# Designing a minibinder for a tRNA-intron lyase

The binder covers a surface of *Ignisphaera aggregans* tRNA-intron lyase formed by an exposed strand edge and its neighboring helices and loops. All structures and binding outcomes here are computed, and none has been checked by experiment.

Target: MAVYDKNYIAKIDVVGRKSLVLDKIQSDVLFKRFYGKPLSISKPKIDQSYQEPLVLSMYETLYMCRKGLAEVSINGESIDCDKLWSFCRDVSHDFDIKYHVYEYLRDRNYIIRGGTKYGADFTVYTVGPGYEHAPYVVTVVSKEHKIKPTDIVALGRVSHSVRKHSVLAIVDRDDNNIRYIVFKWIKL

Starting binder: DDDLEVEPFPLEVLGHKFEVLFIKDKKDKKKEFTLDVSDDDGNSFSITAYSDDNGKITKVKVTY

This is the structural model for those sequences.
């Protein structure tokens, strides 16, 4: 929180299911810090400045709220981070365990993007998009989730086809511990 | 991700071969964690990771 007085608080507006930074200067600063992507650019480049709003994930939005980096409004009404948590849980399945993994990795200086393109929850970078291809795709499940052999084969096929490591993150809701299993497909 | 692991271990799933790493935070002191994988066709197995008192993974076992 000491950083609060040295940095602008980002203003994030949630409209429907989209989380937006409308201020173009804040949008560019956040994008350069590996948050979100410009609203209309499908493959934005980190070294370019775009003059448009930034789209954030709900994970990014809540993370920034809880770190004191953002003030969040839903449909024009300012809300606190606890209400934002409740909103996120209402609109996203298993948001609690997925956010727990998101927060764990972000706190350890990993850069995180969405993983839907790969059938996963997250793509994870050590340096950042534009400087490396993401080395990991992460799928988050609860400890109680029933895993089938075909789920593991599917994880392996994704990681092989995109040359990434496929990671299963297993969250125990009772103690909040995360266990990671990294699968590397072996061809021979 | 903390880097405490025994070593990558081989796993075969539905005829496909994998090399698998189990990773956890040292603060997780649970001595044993088991992942059960199953389907209705009898293709079932378990992966169990064992940890010492310091939270370091010391052994990984696959049971078919």
């Amino acid at each position: 929180m000491a950083v609060y007085d040295k940095n602008y608080i980002a203003k994030i507006d949630v409209v429907g299911r989209k989380s937006l930074v409308l201020d173009k200067i804040q949008s560019d600063v956040l994008f350069k810090r590996f948050y979100g992507k410009p609203l209309s650019i499908s493959k934005p480049k980190i070294d370019q400045s775009y003059q448009e709003p930034l789209v954030l994930s709900m994970y990014e939005t809540l993370y920034m709220c809880r770190k004191g980096l953002a003030e969040v409004s839903i449909n024009g009404e300012s809300i606190d981070c606890d209400k934002l948590w409740s909103f996120c849980r209402d609109v996203s399945h298993d948001f609690d365990i997925k956010y727990h993994v998101y927060e764990y990795l972000r706190d350890r200086n990993y850069i995180i993007r969405g993983g839907t393109k790969y059938g996963a929850d997250f793509t994870v970078y050590t340096v950042g998009p534009g400087y490396e291809h993401a080395p990991y795709v992460v799928t988050v499940v609860s400890k109680e989730h029933k895993i089938k052999p075909t789920d593991i084969v599917a994880l392996g096929r994704v990681s092989h086809s995109v040359r990434k490591h496929s990671v299963l993150a297993i969250v125990d809701r009772d103690d909040n511990n995360i266990r990671y299993i990294v699968f590397k497909w072996i061809k021979l | 991700d903390d880097d405490l692991e025994v070593e990558p271990f081989p796993l075969e799933v539905l005829g496909h071969k994998f090399e698998v790493l189990f990773i956890k935070d040292k603060k997780d002191k649970k001595k044993e964690f088991t992942l059960d994988v199953s389907d209705d066709d009898g293709n079932s197995f378990s992966i169990t990771a064992y940890s010492d008192d310091n939270g370091k993974i010391t052994k990984v076992k696959v049971t078919y």

Each trial alters the reference, the best design so far. Changed residues belong to the binder, and the residues they touch belong to the target.

## p.Glu12Asn + p.Val20Ala + p.Leu21Glu

Glu12 has no steady contact, Val20 rests on Phe183, and Leu21 pairs its backbone with Val182. What does replacing them do?

It brings a predicted gain, and this design becomes the reference. Ala20 and Glu21 preserve those contacts, while Asn12 stays off the target. The contacts leave the gain unexplained.

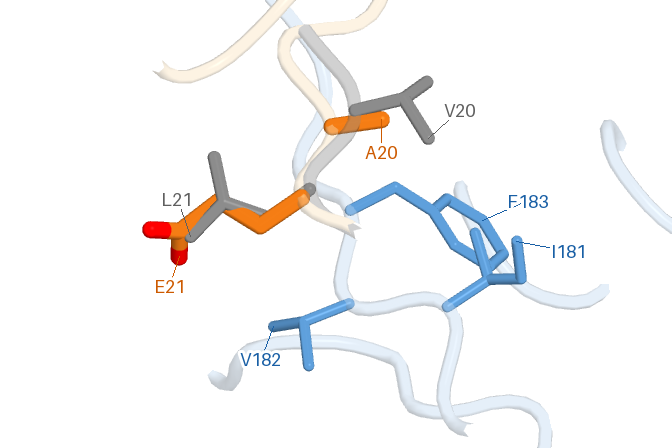
p.Leu21Glu and p.Val20Ala beside Val182 and Phe183, with old side chains gray, new ones orange and target residues blue. These views use one predicted model apiece and draw its polar contacts as dashes; the text follows the consensus of the predictions, so the two can differ.

## p.Glu19Phe + p.Ala20Tyr

On the binder's second strand, Glu19 pairs with Lys184's backbone and touches Ile186, while Ala20 meets Phe183. How do aromatics fare here?

They give a predicted loss. Both keep their contacts, but binder Phe22 leaves Arg179. Added bulk may disturb how the strands sit together.

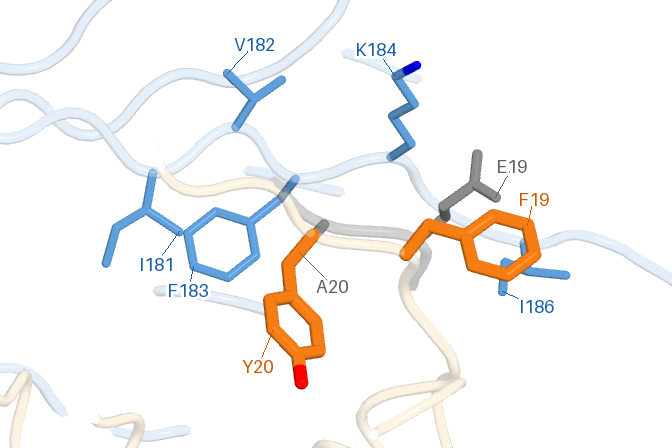
p.Glu19Phe and p.Ala20Tyr near Phe183, Lys184 and Ile186.

## p.Glu19Tyr + p.Ser38Leu + p.Ile47Tyr

Glu19 lies along Lys184, loop residue Ser38 bonds to Ile147's backbone, and Ile47 grazes Ile181. What if all grow?

A large predicted loss follows. The backbone bonds survive and Leu38 reaches Lys146, but Tyr47 finds no steady partner. Binder Phe18 and Phe22 lose some packing, suggesting an altered fit.

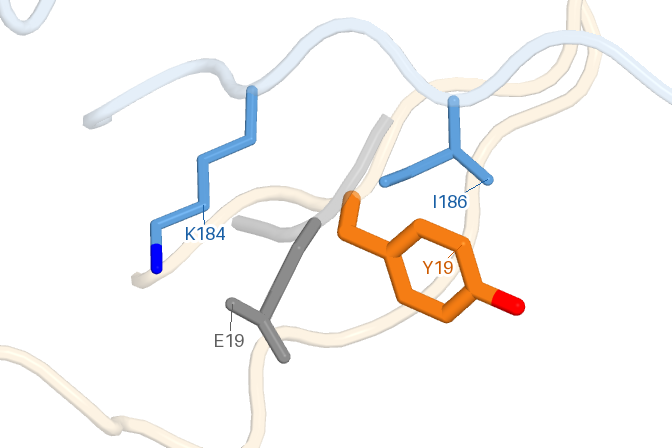
p.Glu19Tyr beside Lys184 and Ile186.

## p.Phe18Tyr + p.Asp28Ser

Phe18 nestles against Gly156, Phe183, Lys184 and Trp185. Asp28, in a loop, hydrogen-bonds to Asn177 and forms a salt bridge with Arg179. What happens with hydroxyl-bearing replacements?

The predicted loss is large. Tyr18 keeps only Gly156 and Trp185. Ser28 hydrogen-bonds to both former partners but lacks the charge, and binder Asp25 loses Tyr104 and Arg108. Poorer packing and lost salt bridges could both contribute.

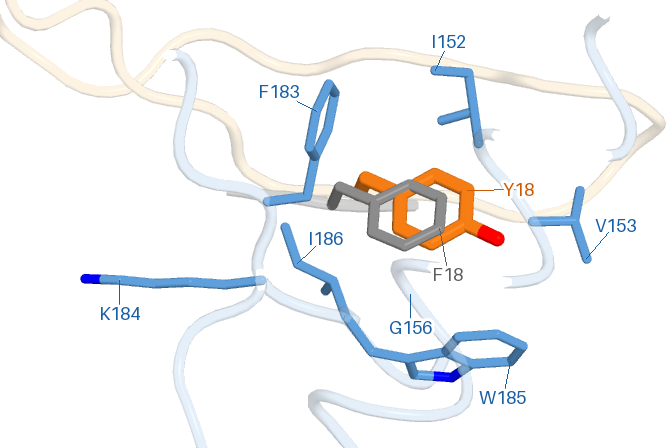
p.Phe18Tyr among Gly156, Phe183, Lys184 and Trp185.

## p.Asp28Met + p.Phe33His + p.Val37Leu

Asp28 holds Asn177 and Arg179. On the third strand, Phe33 covers Lys143, Ile170 and Arg179, and Val37 meets Ile147, Lys148 and Pro149. How do the substitutes compare?

They produce a large predicted loss. Met28 and His33 merely lean on Arg179, and Leu37 trades Lys148 for Ile152. Losing the salt bridge and the nonpolar cover over Ile170 probably matters.

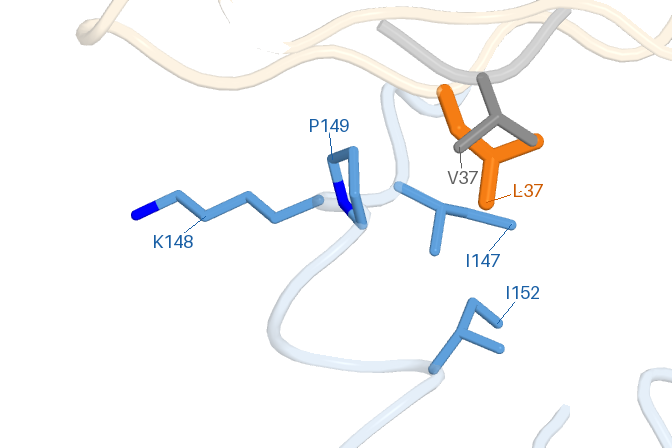
p.Val37Leu near Ile147, Lys148, Pro149 and Ile152.

## p.His16Phe + p.Phe22Glu + p.Asn43Leu

His16 touches Val153 and Trp185, Phe22 lies against Arg179 and Ile181, and Asn43 brushes Pro149. What comes of rearranging polar and nonpolar groups?

The result is a large predicted loss, with no reliable placement of the binder. New contacts cannot be read, though putting a charge beside nonpolar Ile181 is a plausible cause.

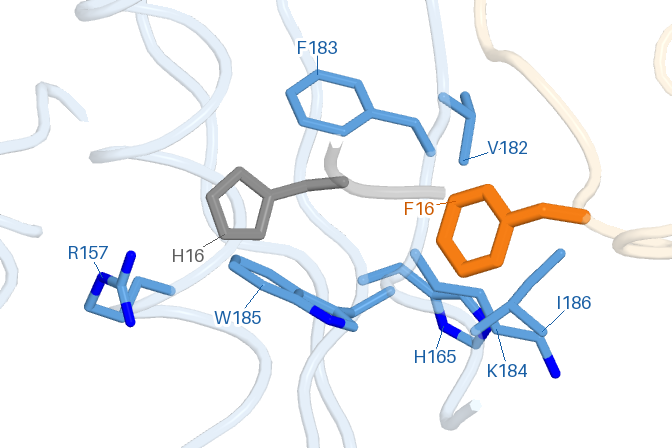
p.His16Phe near Arg157 and Trp185, with the variant overlaid on the reference pose.

## p.Val13Ile + p.Leu35Pro + p.Ser38Thr

Val13 fits against Pro149, Ile152 and Val153, Leu35 spans Ile147, Ile170 and Ile181, and Ser38 pairs with Ile147. What does reshaping them do?

It yields a predicted loss. Ile13 and Thr38 retain their partners, but Pro35 reaches only Ile170. Proline, short and lacking a backbone NH, likely suits this strand poorly.

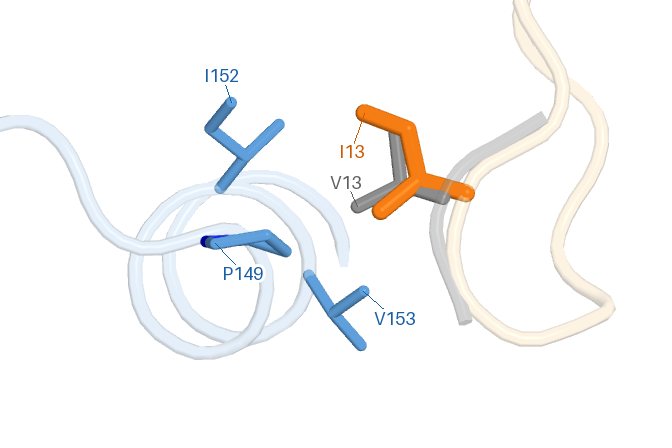
p.Val13Ile against Pro149, Ile152 and Val153.

## p.Glu19Lys + p.Lys24Ile + p.Lys30Ala

Glu19 borders Lys184, Lys24 skims Ile178 and Arg179, and Lys30 sits near the like charges of Lys143 and Arg179. How does redistributing charge play out?

It ends in a large predicted loss. Ile24 rests on Arg179, Ala30 removes a like-charge encounter, and Lys19 keeps the backbone bond. Repulsion between Lys19 and target Lys184 may outweigh any relief.

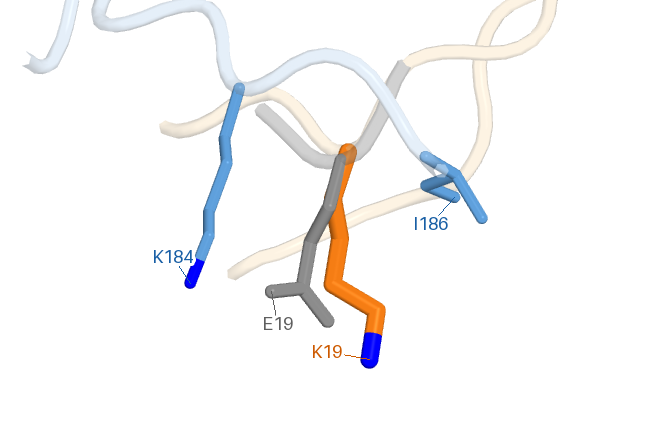
p.Glu19Lys beside Lys184 and Ile186.

## p.Glu19Arg + p.Asp28Thr + p.Leu35His

Glu19 adjoins Lys184, Asp28 bridges to Arg179, and Leu35 covers the target's isoleucine cluster. What follows their replacement?

Predicted binding suffers a large loss. Arg19 brings positive charge near Lys184, Thr28 holds only Asn177, and the more polar His35 loses Ile181. Any of these could be responsible.

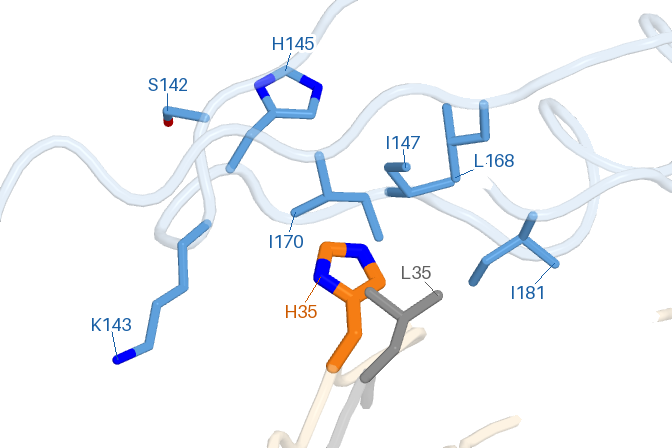
p.Leu35His among Ile147, Ile170 and Ile181.

## p.Phe33Asp + p.Asp39Ile

Phe33 covers Lys143, Ile170 and Arg179, while loop residue Asp39 touches Pro149. What if the acid and the nonpolar group trade places?

This gives a large predicted loss. Ile39 adds Lys148, and Asp33 bridges to Arg179 but abandons Ile170 and Lys143. Binder Asp25 also loses its bridge to Arg108. A new charge pair apparently cannot replace the ring's packing.

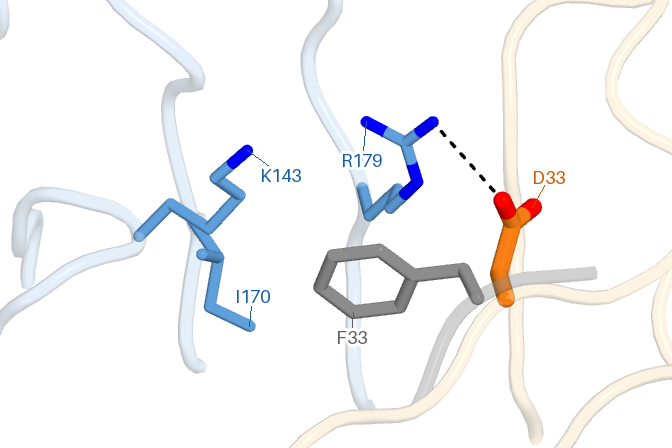
p.Phe33Asp near Lys143, Ile170 and Arg179.

## p.Lys30Arg + p.Ser38Phe

Lys30 faces Lys143 and Arg179, and Ser38 pairs with Ile147. What do larger side chains do in these loops?

Predicted binding is essentially unchanged, so the reference stays. Arg30 has the same positive neighbors, and Phe38 adds Lys146 while keeping the backbone bond. Position 38 seems able to accept bulk.

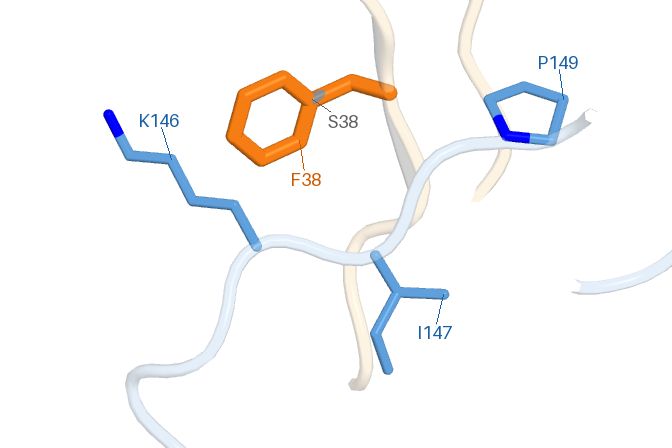
p.Ser38Phe beside Lys146, Ile147 and Pro149.

## p.Asp1Asn + p.Glu7Phe

Neither Asp1 at the tip nor Glu7 on the first strand steadily touches the target. Does replacing them matter?

It does: a predicted gain makes this the reference. Asn1 skims Arg108 and Tyr110, and Phe7 has no steady contact. Binder Asp3 now bridges to Arg108, Leu4 meets Tyr104, and Leu11 meets Phe183, though Leu35 leaves Ile181. The benefit may come indirectly, from a better-seated first strand.

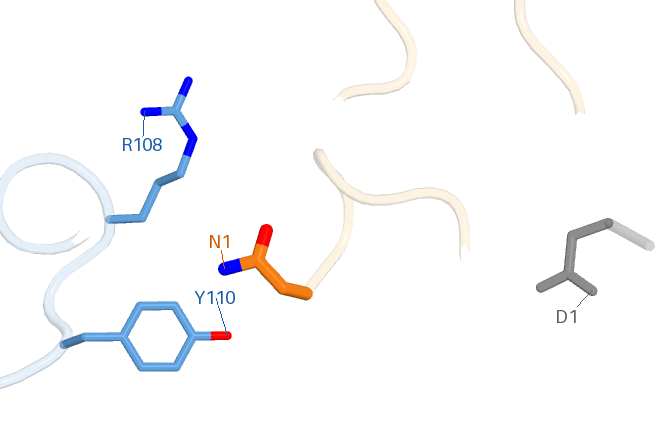
p.Asp1Asn near Arg108 and Tyr110, with the earlier binder overlaid on the new pose.

## p.Leu14Gly + p.His16Asn + p.Lys17Leu

Leu14 touches Pro149, Thr150 and Val153, His16 meets Val153 and Trp185, and Lys17 pairs with Ile186. What does remodeling this turn do?

The prediction hardly moves, and the reference stands. Gly14 loses its contacts, Asn16 keeps only Val153, and Leu17 still pairs with Ile186. The lost packing may be dispensable, or offset by Leu17.

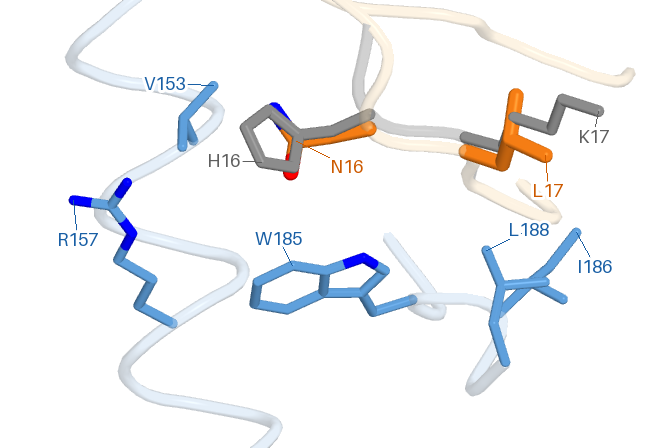
p.Lys17Leu and p.His16Asn near Val153, Trp185 and Ile186.

## p.His16Leu + p.Leu35Lys + p.Val37Lys

His16 sits by Val153 and Trp185, Leu35 covers Ile147 and Ile170, and Val37 lies between Ile147 and Ile152. How do a leucine and two lysines fare?

The binder shifts, with a large predicted loss. Neither lysine holds the target, Leu16 only grazes Arg179, and binder Lys17 unpairs from Ile186. The nonpolar patch probably rejects buried charges.

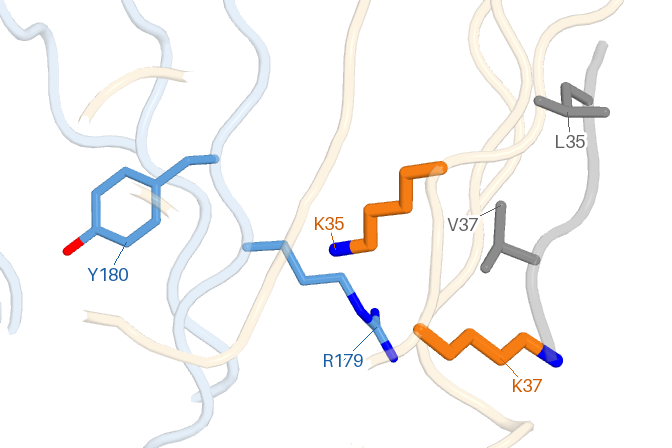
p.Leu35Lys and p.Val37Lys with Arg179 and Tyr180, the earlier binder overlaid on the new pose.

## p.Asn1Asp + p.Glu21Tyr

Asn1 skims Arg108 and Tyr110. In this reference, Glu21 pairs with Val182 and also forms a salt bridge with Lys184. What does exchanging them do?

Predicted binding holds level, and neither change is kept. Asp1 hydrogen-bonds to Tyr110, while Tyr21 keeps Val182 without the bridge, which therefore looks optional. The tolerated return of Asp1 hints that Phe7 drove the earlier gain.

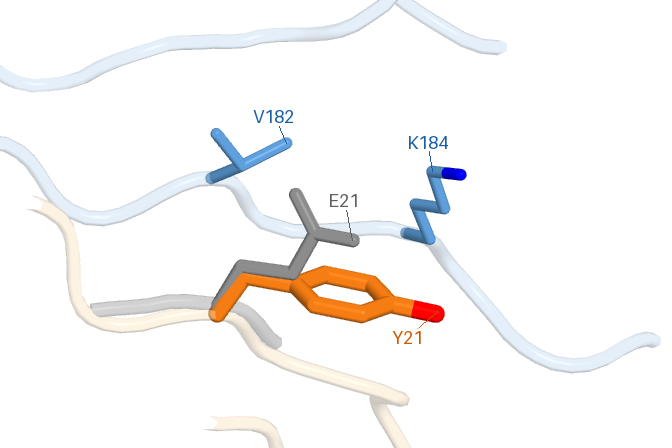
p.Glu21Tyr beside Val182 and Lys184.

## p.Asp3Tyr + p.Glu19Tyr

Asp3 bridges to Arg108, and Glu19 contacts Lys184 and Ile186. What happens with tyrosine at both?

There is no clear predicted change, so the reference remains. Tyr3 leans on Arg108, and Tyr19 keeps its backbone bond while resting on Lys184 and Ile186. Packing may substitute for charge, and Tyr19 alone probably did not cause the earlier loss involving it.

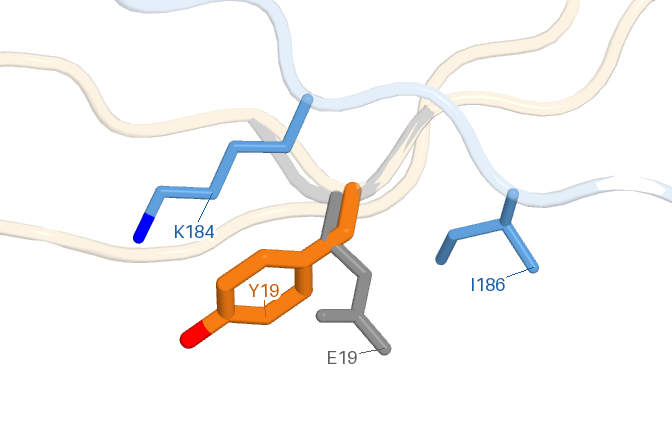
p.Glu19Tyr against Lys184 and Ile186.

## What this target wants

The best design carries p.Asp1Asn + p.Glu7Phe + p.Glu12Asn + p.Val20Ala + p.Leu21Glu. It shows a large predicted gain over the start, with a confidently modelled interface.

Final binder: NDDLEVFPFPLNVLGHKFEAEFIKDKKDKKKEFTLDVSDDDGNSFSITAYSDDNGKITKVKVTY

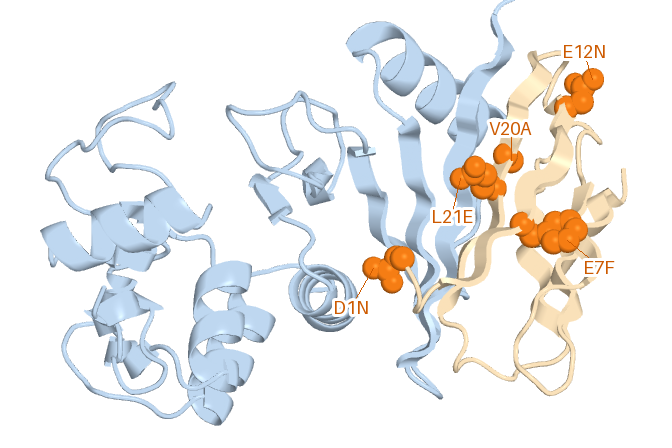
The final complex, with the target pale blue, the binder pale orange and changed side chains as orange spheres.

Because changes always came in groups, individual preferences are inferences. The predictions favor a binder strand whose residues 17, 19, 21 and 23 pair through their backbones with target Ile186, Lys184, Val182 and Tyr180. They favor nonpolar packing alongside it: binder Phe18 by Trp185, Phe22 on Ile181, Phe33 and Leu35 over Ile170, and Val13 and Val37 by Pro149. Binder Asp25 and Asp28 supply acids for target Arg108 and Arg179.

Binder positions 1, 3, 14, 17, 21 and 38 appear more forgiving, and a small residue at 20 fits the best design. The predictions disfavor positive charge at 19, loss of the acid at 28, proline at 35, and polar or charged replacements at 18, 22, 33, 35 and 37.